Researcher: The target is a dual specificity protein phosphatase family protein from a Chloroflexota bacterium: MTADWITQRLAVSGYPSSKTDFGQFDAIINVDKYTPYKTDTYTEHLPLLDGPGNPPEEVAIVVRRIDHLTAKGRLLVHCASGVSRSPFVIALYFTWRYGLFWDDALGLVAKRRTRALNIDRGLLEQTEQVLAALANGRR

The starting minibinder is: DDDDDRRRRRRRRRLKEMFLRILRIIRRHRINDEAIIRKLFRIASRIDTADDAELDKMFDEMFMIMVEVQRMARR

The two are predicted to dock like this:
Amino acid sequence: MTADWITQRLAVSGYPSSKTDFGQFDAIINVDKYTPYKTDTYTEHLPLLDGPGNPPEEVAIVVRRIDHLTAKGRLLVHCASGVSRSPFVIALYFTWRYGLFWDDALGLVAKRRTRALNIDRGLLEQTEQVLAALANGRR
Amino acid sequence: DDDDDRRRRRRRRRLKEMFLRILRIIRRHRINDEAIIRKLFRIASRIDTADDAELDKMFDEMFMIMVEVQRMARR
Repeated sequence: MTADWITQRLAVSGYPSSKTDFGQFDAIINVDKYTPYKTDTYTEHLPLLDGPGNPPEEVAIVVRRIDHLTAKGRLLVHCASGVSRSPFVIALYFTWRYGLFWDDALGLVAKRRTRALNIDRGLLEQTEQVLAALANGRR
Repeated sequence: DDDDDRRRRRRRRRLKEMFLRILRIIRRHRINDEAIIRKLFRIASRIDTADDAELDKMFDEMFMIMVEVQRMARR
């Protein structure tokens, strides 16, 4: 697994492995169903479907946890392959927190991820619903 | 061509919007980092004349300034 740093405090990847240098992270958000690794690093397991059907408020919770944890330290956000769910929530974070237009937020993640993004269409179709949930100020 | 000109104008507008957002944060939180402020204004001075490659680099630089300024504001 190779983590790609999007900012000085936020990285994206697919699954970590036993060979991952977890010392580079202060926290991990895992948005996949499985956790095929062990680590002493603080981890929040916030699974999302790689497709339609995630409640928008659950996606919004992940985005708010990204904001909280990146304020405190270096955060890894990962899913299985690092090309759909984790880039999606990071792009949402950039749009919501920093006010980037959506296509600019996606472009920023795509530019810095060393694998081509392949975000599920079902996730993309929920973008506005999640942004609306974030605007309402609930975790 | 005309599509390239529209895309470039959109990119310039987005950079100007980012510049204004960063200035509002700097003012509200009384941030006094001279190096960041100089870099911000140097980038802003080039928005209307930069070519596409420069605009892409300026977007990356402006975003990183925004991240750092927001971190300063949180302290």

Modeller: All structures and binding outcomes here are computed predictions, with nothing measured in an assay.

Researcher: In the binder's third helix, R74 forms a salt bridge with target D67 but also lies near the positive target R97. What does R74→T do?

Modeller: The mutant is level with the starting design in the prediction. Threonine makes no lasting contact with the target. Losing an attraction and a repulsion together may roughly cancel out. The starting design remains the current lead.

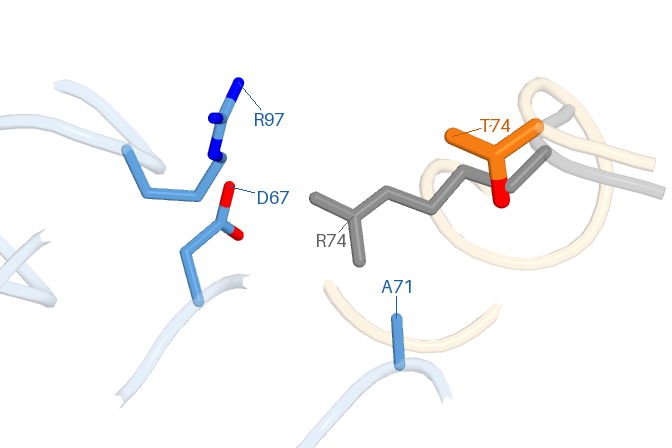
R74→T near target D67, A71 and R97, with the old side chain in gray, the new one in orange and target residues in blue. Here and below, any dashes link polar atoms that lie close in one sampled model; the description keeps to bonds found in a majority of the models.

Researcher: What about E17→L with M18→F, in the first helix? E17 grazes target F101, and M18 rests against target L100.

Modeller: That mutant is a far poorer predicted binder and is dropped. It has no reliable placement on the target, so its contacts can't be interpreted. A rigid ring may fit badly where flexible methionine sat, but either edit could be responsible.

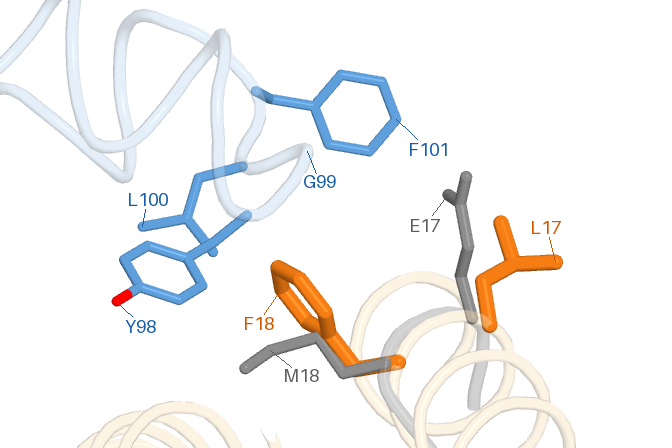
E17→L and M18→F, overlaid on the earlier design's pose, near target Y98, G99, L100 and F101.

Researcher: At the binder's C-terminal end, R71 lies against target R9, another positive residue, while R75 has no regular partner. How does R71→Y with R75→S fare?

Modeller: It comes out far ahead in the prediction and becomes the current lead. Binder Y71 nestles against target R9, T70 and A71 and hydrogen-bonds with T70, including its backbone. S75 stays free. Elsewhere, binder R21 loses its hydrogen bond to target Y98, and binder F59 leaves target L100. Replacing charge repulsion with an aromatic contact is a plausible explanation, though the two edits aren't separated.

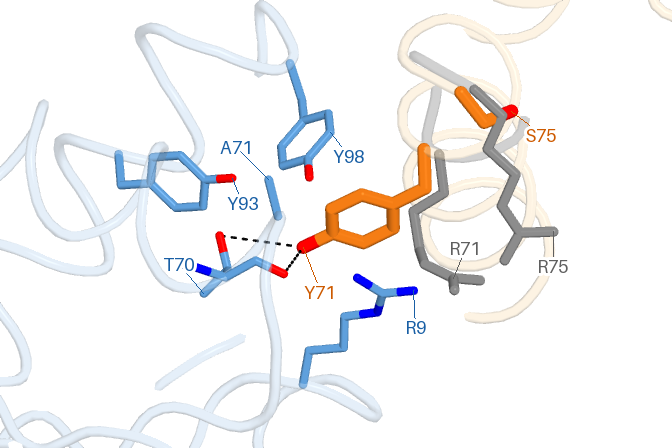
R71→Y and R75→S, with target R9, T70, A71, Y93 and Y98.

Researcher: M66, in the third helix, leans on target Y98. What happens with M66→Y?

Modeller: This is a better predicted binder and takes over as the current lead. Tyrosine keeps the contact and adds a hydrogen bond to the backbone of Y98, which methionine's side chain cannot donate. That probably helps, although the surroundings shift too. Binder E68 gains a salt bridge with target R9, and F59 returns to target L100, while binder F63 leaves target T7 and binder Y71 leaves target T70.

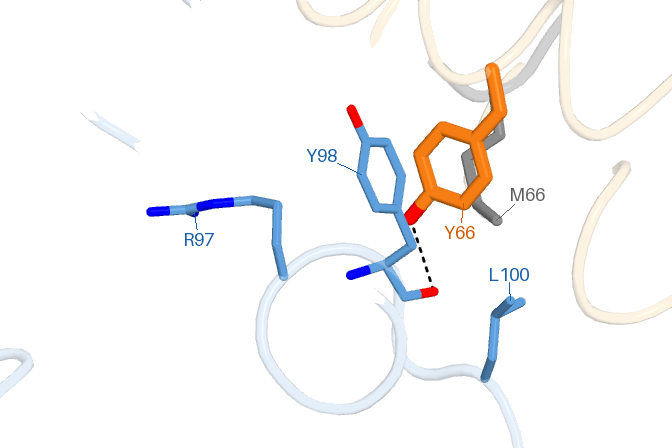
M66→Y, with target R97, Y98 and L100.

Researcher: Binder M64 touches target T7 and makes a backbone hydrogen bond to Q8. Binder E68 hydrogen-bonds to the same Q8 and pairs with R9. What of M64→T plus E68→Y?

Modeller: The pair falls far behind in the prediction and is discarded. T64 only brushes target R112, and Y68 hardly reaches Q8. Binder D60 gains a salt bridge with R112, but F59 loses target L100. The likely cost is a loosened hold on the target's T7 to R9 stretch, with each edit's share unknown.

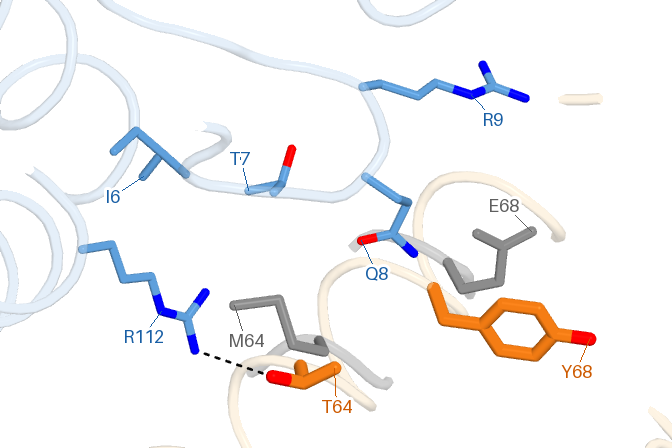
M64→T and E68→Y, with target I6, T7, Q8, R9 and R112.

Researcher: And M64→D alone, at that same contact with target T7 and Q8?

Modeller: Predicted binding is about unchanged, and the current lead stays. Aspartate gives up those contacts and forms a salt bridge with target R112, apparently an even trade. Methionine is therefore replaceable, which casts some suspicion on E68→Y in the previous mutant, though threonine may behave differently from aspartate.

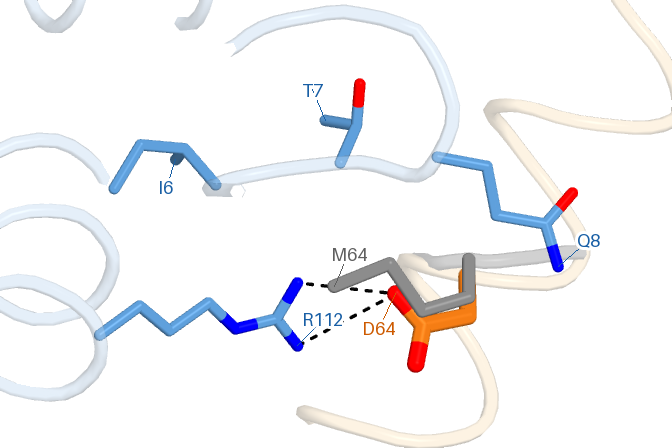
M64→D, with target I6, T7, Q8 and R112.

Researcher: In the first helix, R14 lies along target F101 and D104 and forms salt bridges with D103 and D104. What does R14→H give?

Modeller: A far poorer predicted binder, which isn't kept. Histidine touches target L100 and F101, but the salt bridges vanish. Being shorter and mostly uncharged, it probably cannot satisfy this acidic patch. New contacts from binder R10 to target F101 and binder R74 to target A71 don't make up the loss.

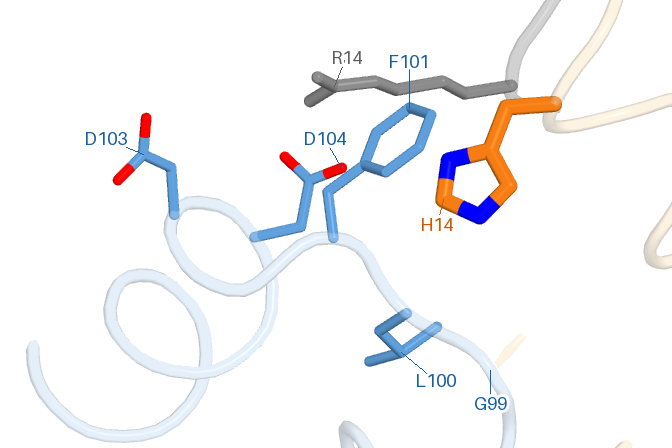
R14→H, with target G99, L100, F101, D103 and D104.

Researcher: How about R14→K, facing the same F101, D103 and D104?

Modeller: It comes out behind the current lead in the prediction, less severely than histidine, so arginine stays. Lysine keeps F101 and the salt bridge with D104 but misses D103, and binder F59 slips off target L100. Positive charge seems to help, with arginine's broad guanidinium group better able to span neighbouring carboxylates than lysine's amine.

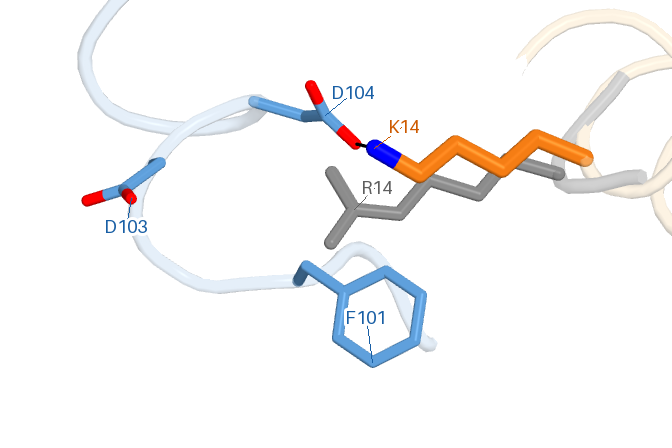
R14→K, with target F101, D103 and D104.

Researcher: F63, in the third helix, sits among target F94, Y98, L100 and L108. What is the result of F63→L?

Modeller: The mutant is a far poorer predicted binder and is rejected. No dependable bound arrangement emerges, so there are no new contacts to describe. Leucine is hydrophobic too, but this pocket probably needs the size and flat face of the ring.

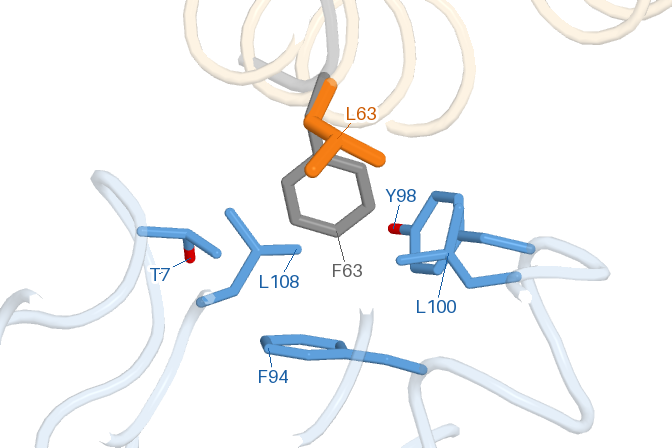
F63→L, overlaid on the earlier design's pose, with target T7, F94, Y98, L100 and L108.

Researcher: What about M18→L with R74→A? Binder M18 now only skims target L100, and R74 still pairs with target D67 near R97.

Modeller: In the prediction this lands far behind, and neither edit is kept. Neither new residue holds a contact with the target. Binder R21 gains a hydrogen bond to the backbone of target G99, but V67 loses target T7 and E68 its salt bridge with target R9. The earlier tolerance of R74→T hints that position 18 matters, but that was a different substitution in a different design, and M18's faint contact doesn't explain so large a drop.

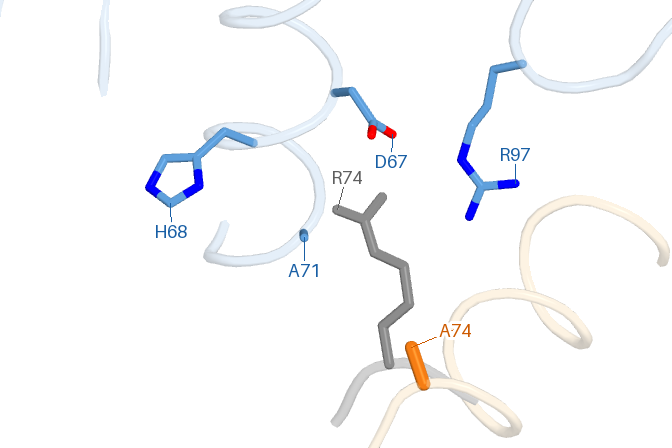
R74→A, with target D67, H68, A71 and R97.

Researcher: In the third helix, F59 lies against target L100, D104 and L108, and M64 against T7 and Q8. How does F59→Q with M64→Y do?

Modeller: It is a far poorer predicted binder, so the current lead stands. Q59 just grazes target D104, while Y64 lies against target R112 and hydrogen-bonds to it. Binder D60, V67 and E68 also lose contacts with target K111, T7 and R9, respectively. Taking a ring away from the target's leucines may be costly, but the bulky tyrosine could also be disturbing the helix's fit.

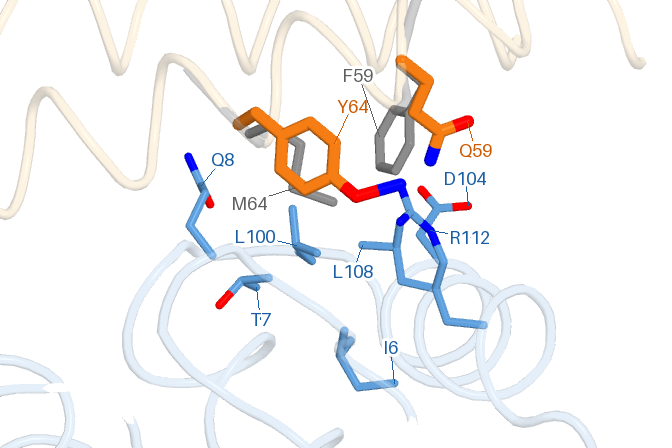
F59→Q and M64→Y, with target I6, T7, Q8, L100, D104, L108 and R112.

Researcher: Further along that helix, binder Q70 rests on target Y98. What does Q70→D do?

Modeller: This mutant comes out ahead in the prediction and is the new current lead. Binder D70 still touches Y98, now hydrogen-bonds to it, and forms a salt bridge with target R97. A carboxylate likely suits this spot because it can serve both neighbours. Elsewhere, binder M64 settles against target Q8 and binder R74 against target A71, while F59 loses target L100.

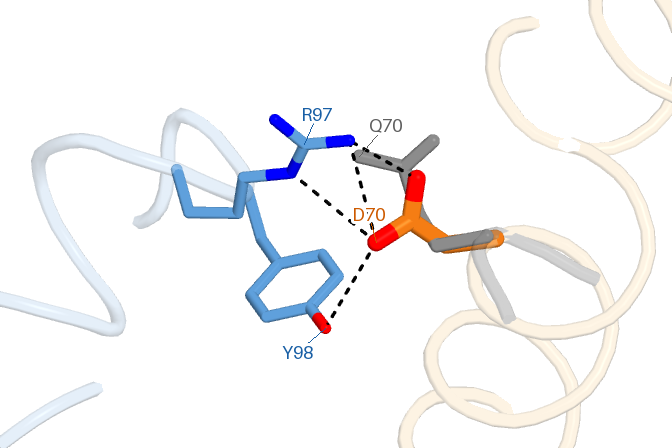
Q70→D, with target R97 and Y98.

Researcher: Binder M64 now touches target T7, Q8 and R112, and keeps its backbone hydrogen bond to Q8. What about M64→H?

Modeller: The prediction puts it roughly level, and methionine stays. Histidine instead hydrogen-bonds to the backbone of target I6, and binder D60 picks up a salt bridge with target R112. As with aspartate, one set of contacts seems to substitute for another.

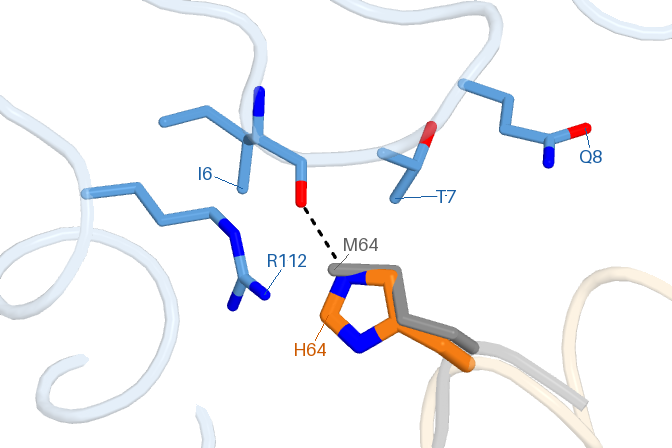
M64→H, with target I6, T7, Q8 and R112.

Researcher: R21, in the first helix, is in only faint contact with target Y98 and G99. How does R21→K compare?

Modeller: It is neither a better nor a poorer predicted binder, and isn't adopted. Lysine hydrogen-bonds to the backbone of Y98 and G99. Such bonds at the edge of an interface may be worth little more than the bonds to water they replace.

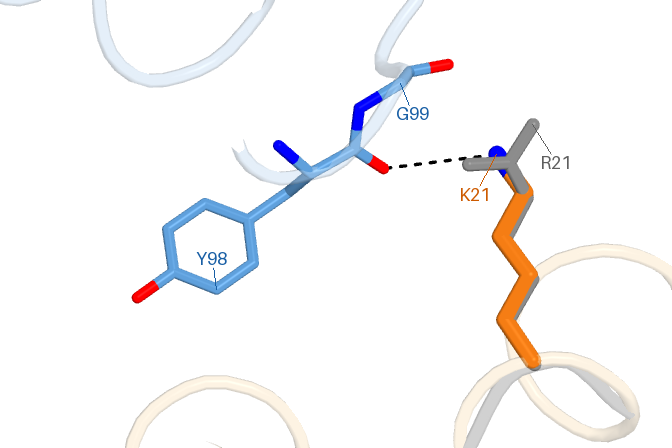
R21→K, with target Y98 and G99.

Researcher: D60, in the third helix, touches target K111 and forms a salt bridge with it. What happens with D60→E?

Modeller: The two come out about even in the prediction, so D60 remains. Glutamate preserves the interaction with K111 and also reaches target L108. The flexible lysine can presumably accommodate an acid of either length.

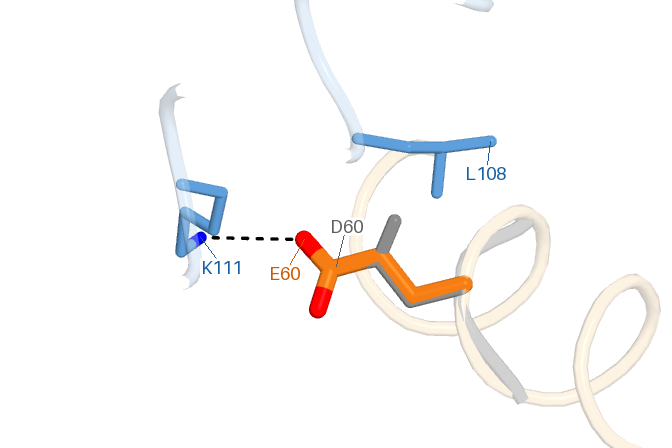
D60→E, with target L108 and K111.

Researcher: And F59→Y? In the current lead, that phenylalanine touches target D104 and L108.

Modeller: Predicted binding hardly moves, and the current lead is retained. Tyrosine keeps those contacts and hydrogen-bonds to D104. Binder R11 also gains a salt bridge with D104, and binder R14 settles against it. The ring may be what counts, since the added polar contacts bring no evident benefit.

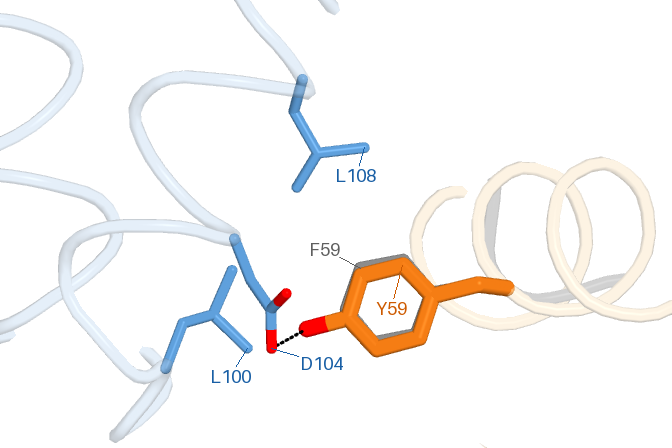
F59→Y, with target L100, D104 and L108.

Researcher: Binder R14 touches target F101 and bridges D103 and D104. What does R14→W do?

Modeller: It is a poorer predicted binder and is set aside. Tryptophan lies against target L100 and hydrogen-bonds to the backbone of Y98 and G99, leaving the aspartates. Binder R10 and R11 now pair with target D104, which may soften the loss. Binder D60 loosens against target K111, and the hydrogen bonds from M64 to target Q8 and Y66 to target Y98 disappear. Like histidine and lysine, tryptophan fails to bridge both aspartates, the likely common weakness.

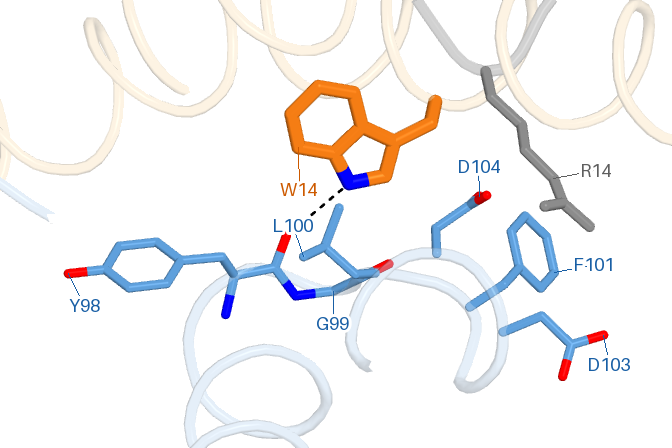
R14→W, with target Y98, G99, L100, F101, D103 and D104.

Researcher: R10, in the first helix, has no persistent target contact in the current lead. What about R10→E?

Modeller: It ties with the current lead in the prediction, more or less, and isn't carried forward. Glutamate just brushes target F101, and binder D60 sits less snugly against target K111. R10 paired with target D103 in the starting design, but by now seems peripheral enough to tolerate a charge reversal.

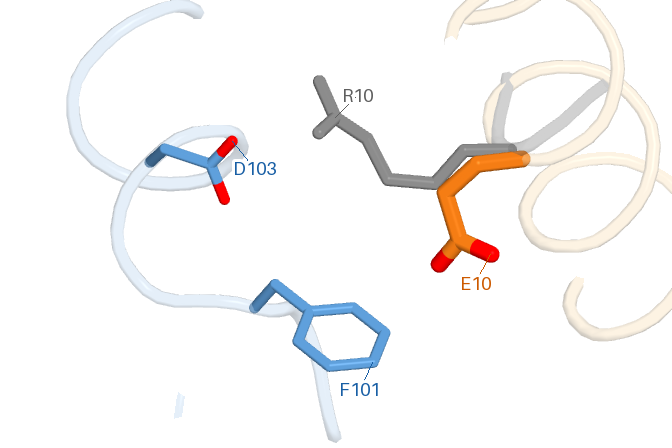
R10→E, with target F101 and D103.

Researcher: Which design is best overall?

Modeller: The one carrying M66→Y, Q70→D, R71→Y and R75→S. It is a far better predicted binder than the start, with a confidently modelled interface: DDDDDRRRRRRRRRLKEMFLRILRIIRRHRINDEAIIRKLFRIASRIDTADDAELDKMFDEMFMIYVEVDYMARS

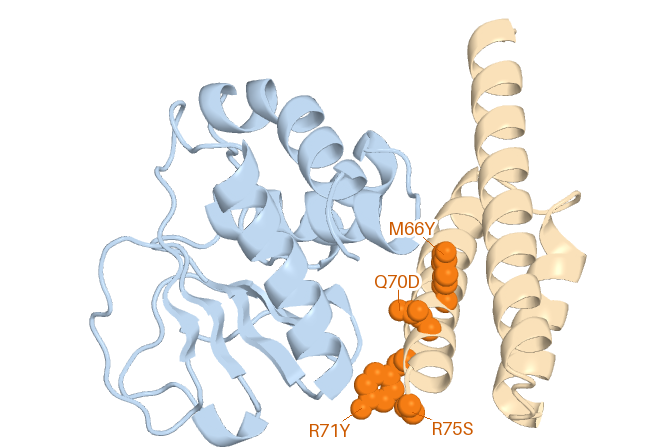
The final complex, with the target in pale blue, the binder in pale orange and side chains that differ from the start as orange spheres.

Researcher: So what does this target want from a binder?

Modeller: The predictions favor a helix with a large aromatic anchor, F63, among target F94, Y98, L100 and L108, and phenylalanine or tyrosine beside it at 59. Around target Y98, they favor tyrosine at binder position 66 to reach its backbone and aspartate at 70 to engage both Y98 and R97. From the first helix, arginine at 14 best matches target D103 and D104.

Near target R9, they favor tyrosine over arginine at binder position 71, judged only together with serine at 75. The best design also keeps an acid at 68 for target R9 and another at 60 for target K111. Binder positions 10, 21, 64 and 74 each tolerate at least one substitution, and extra hydrogen bonds don't automatically help.

The predictions argue against swapping F63 for leucine or replacing R14. Removing the ring at 59, the acid at 68 or the methionine at 18 also looks risky, though each was changed only alongside another edit.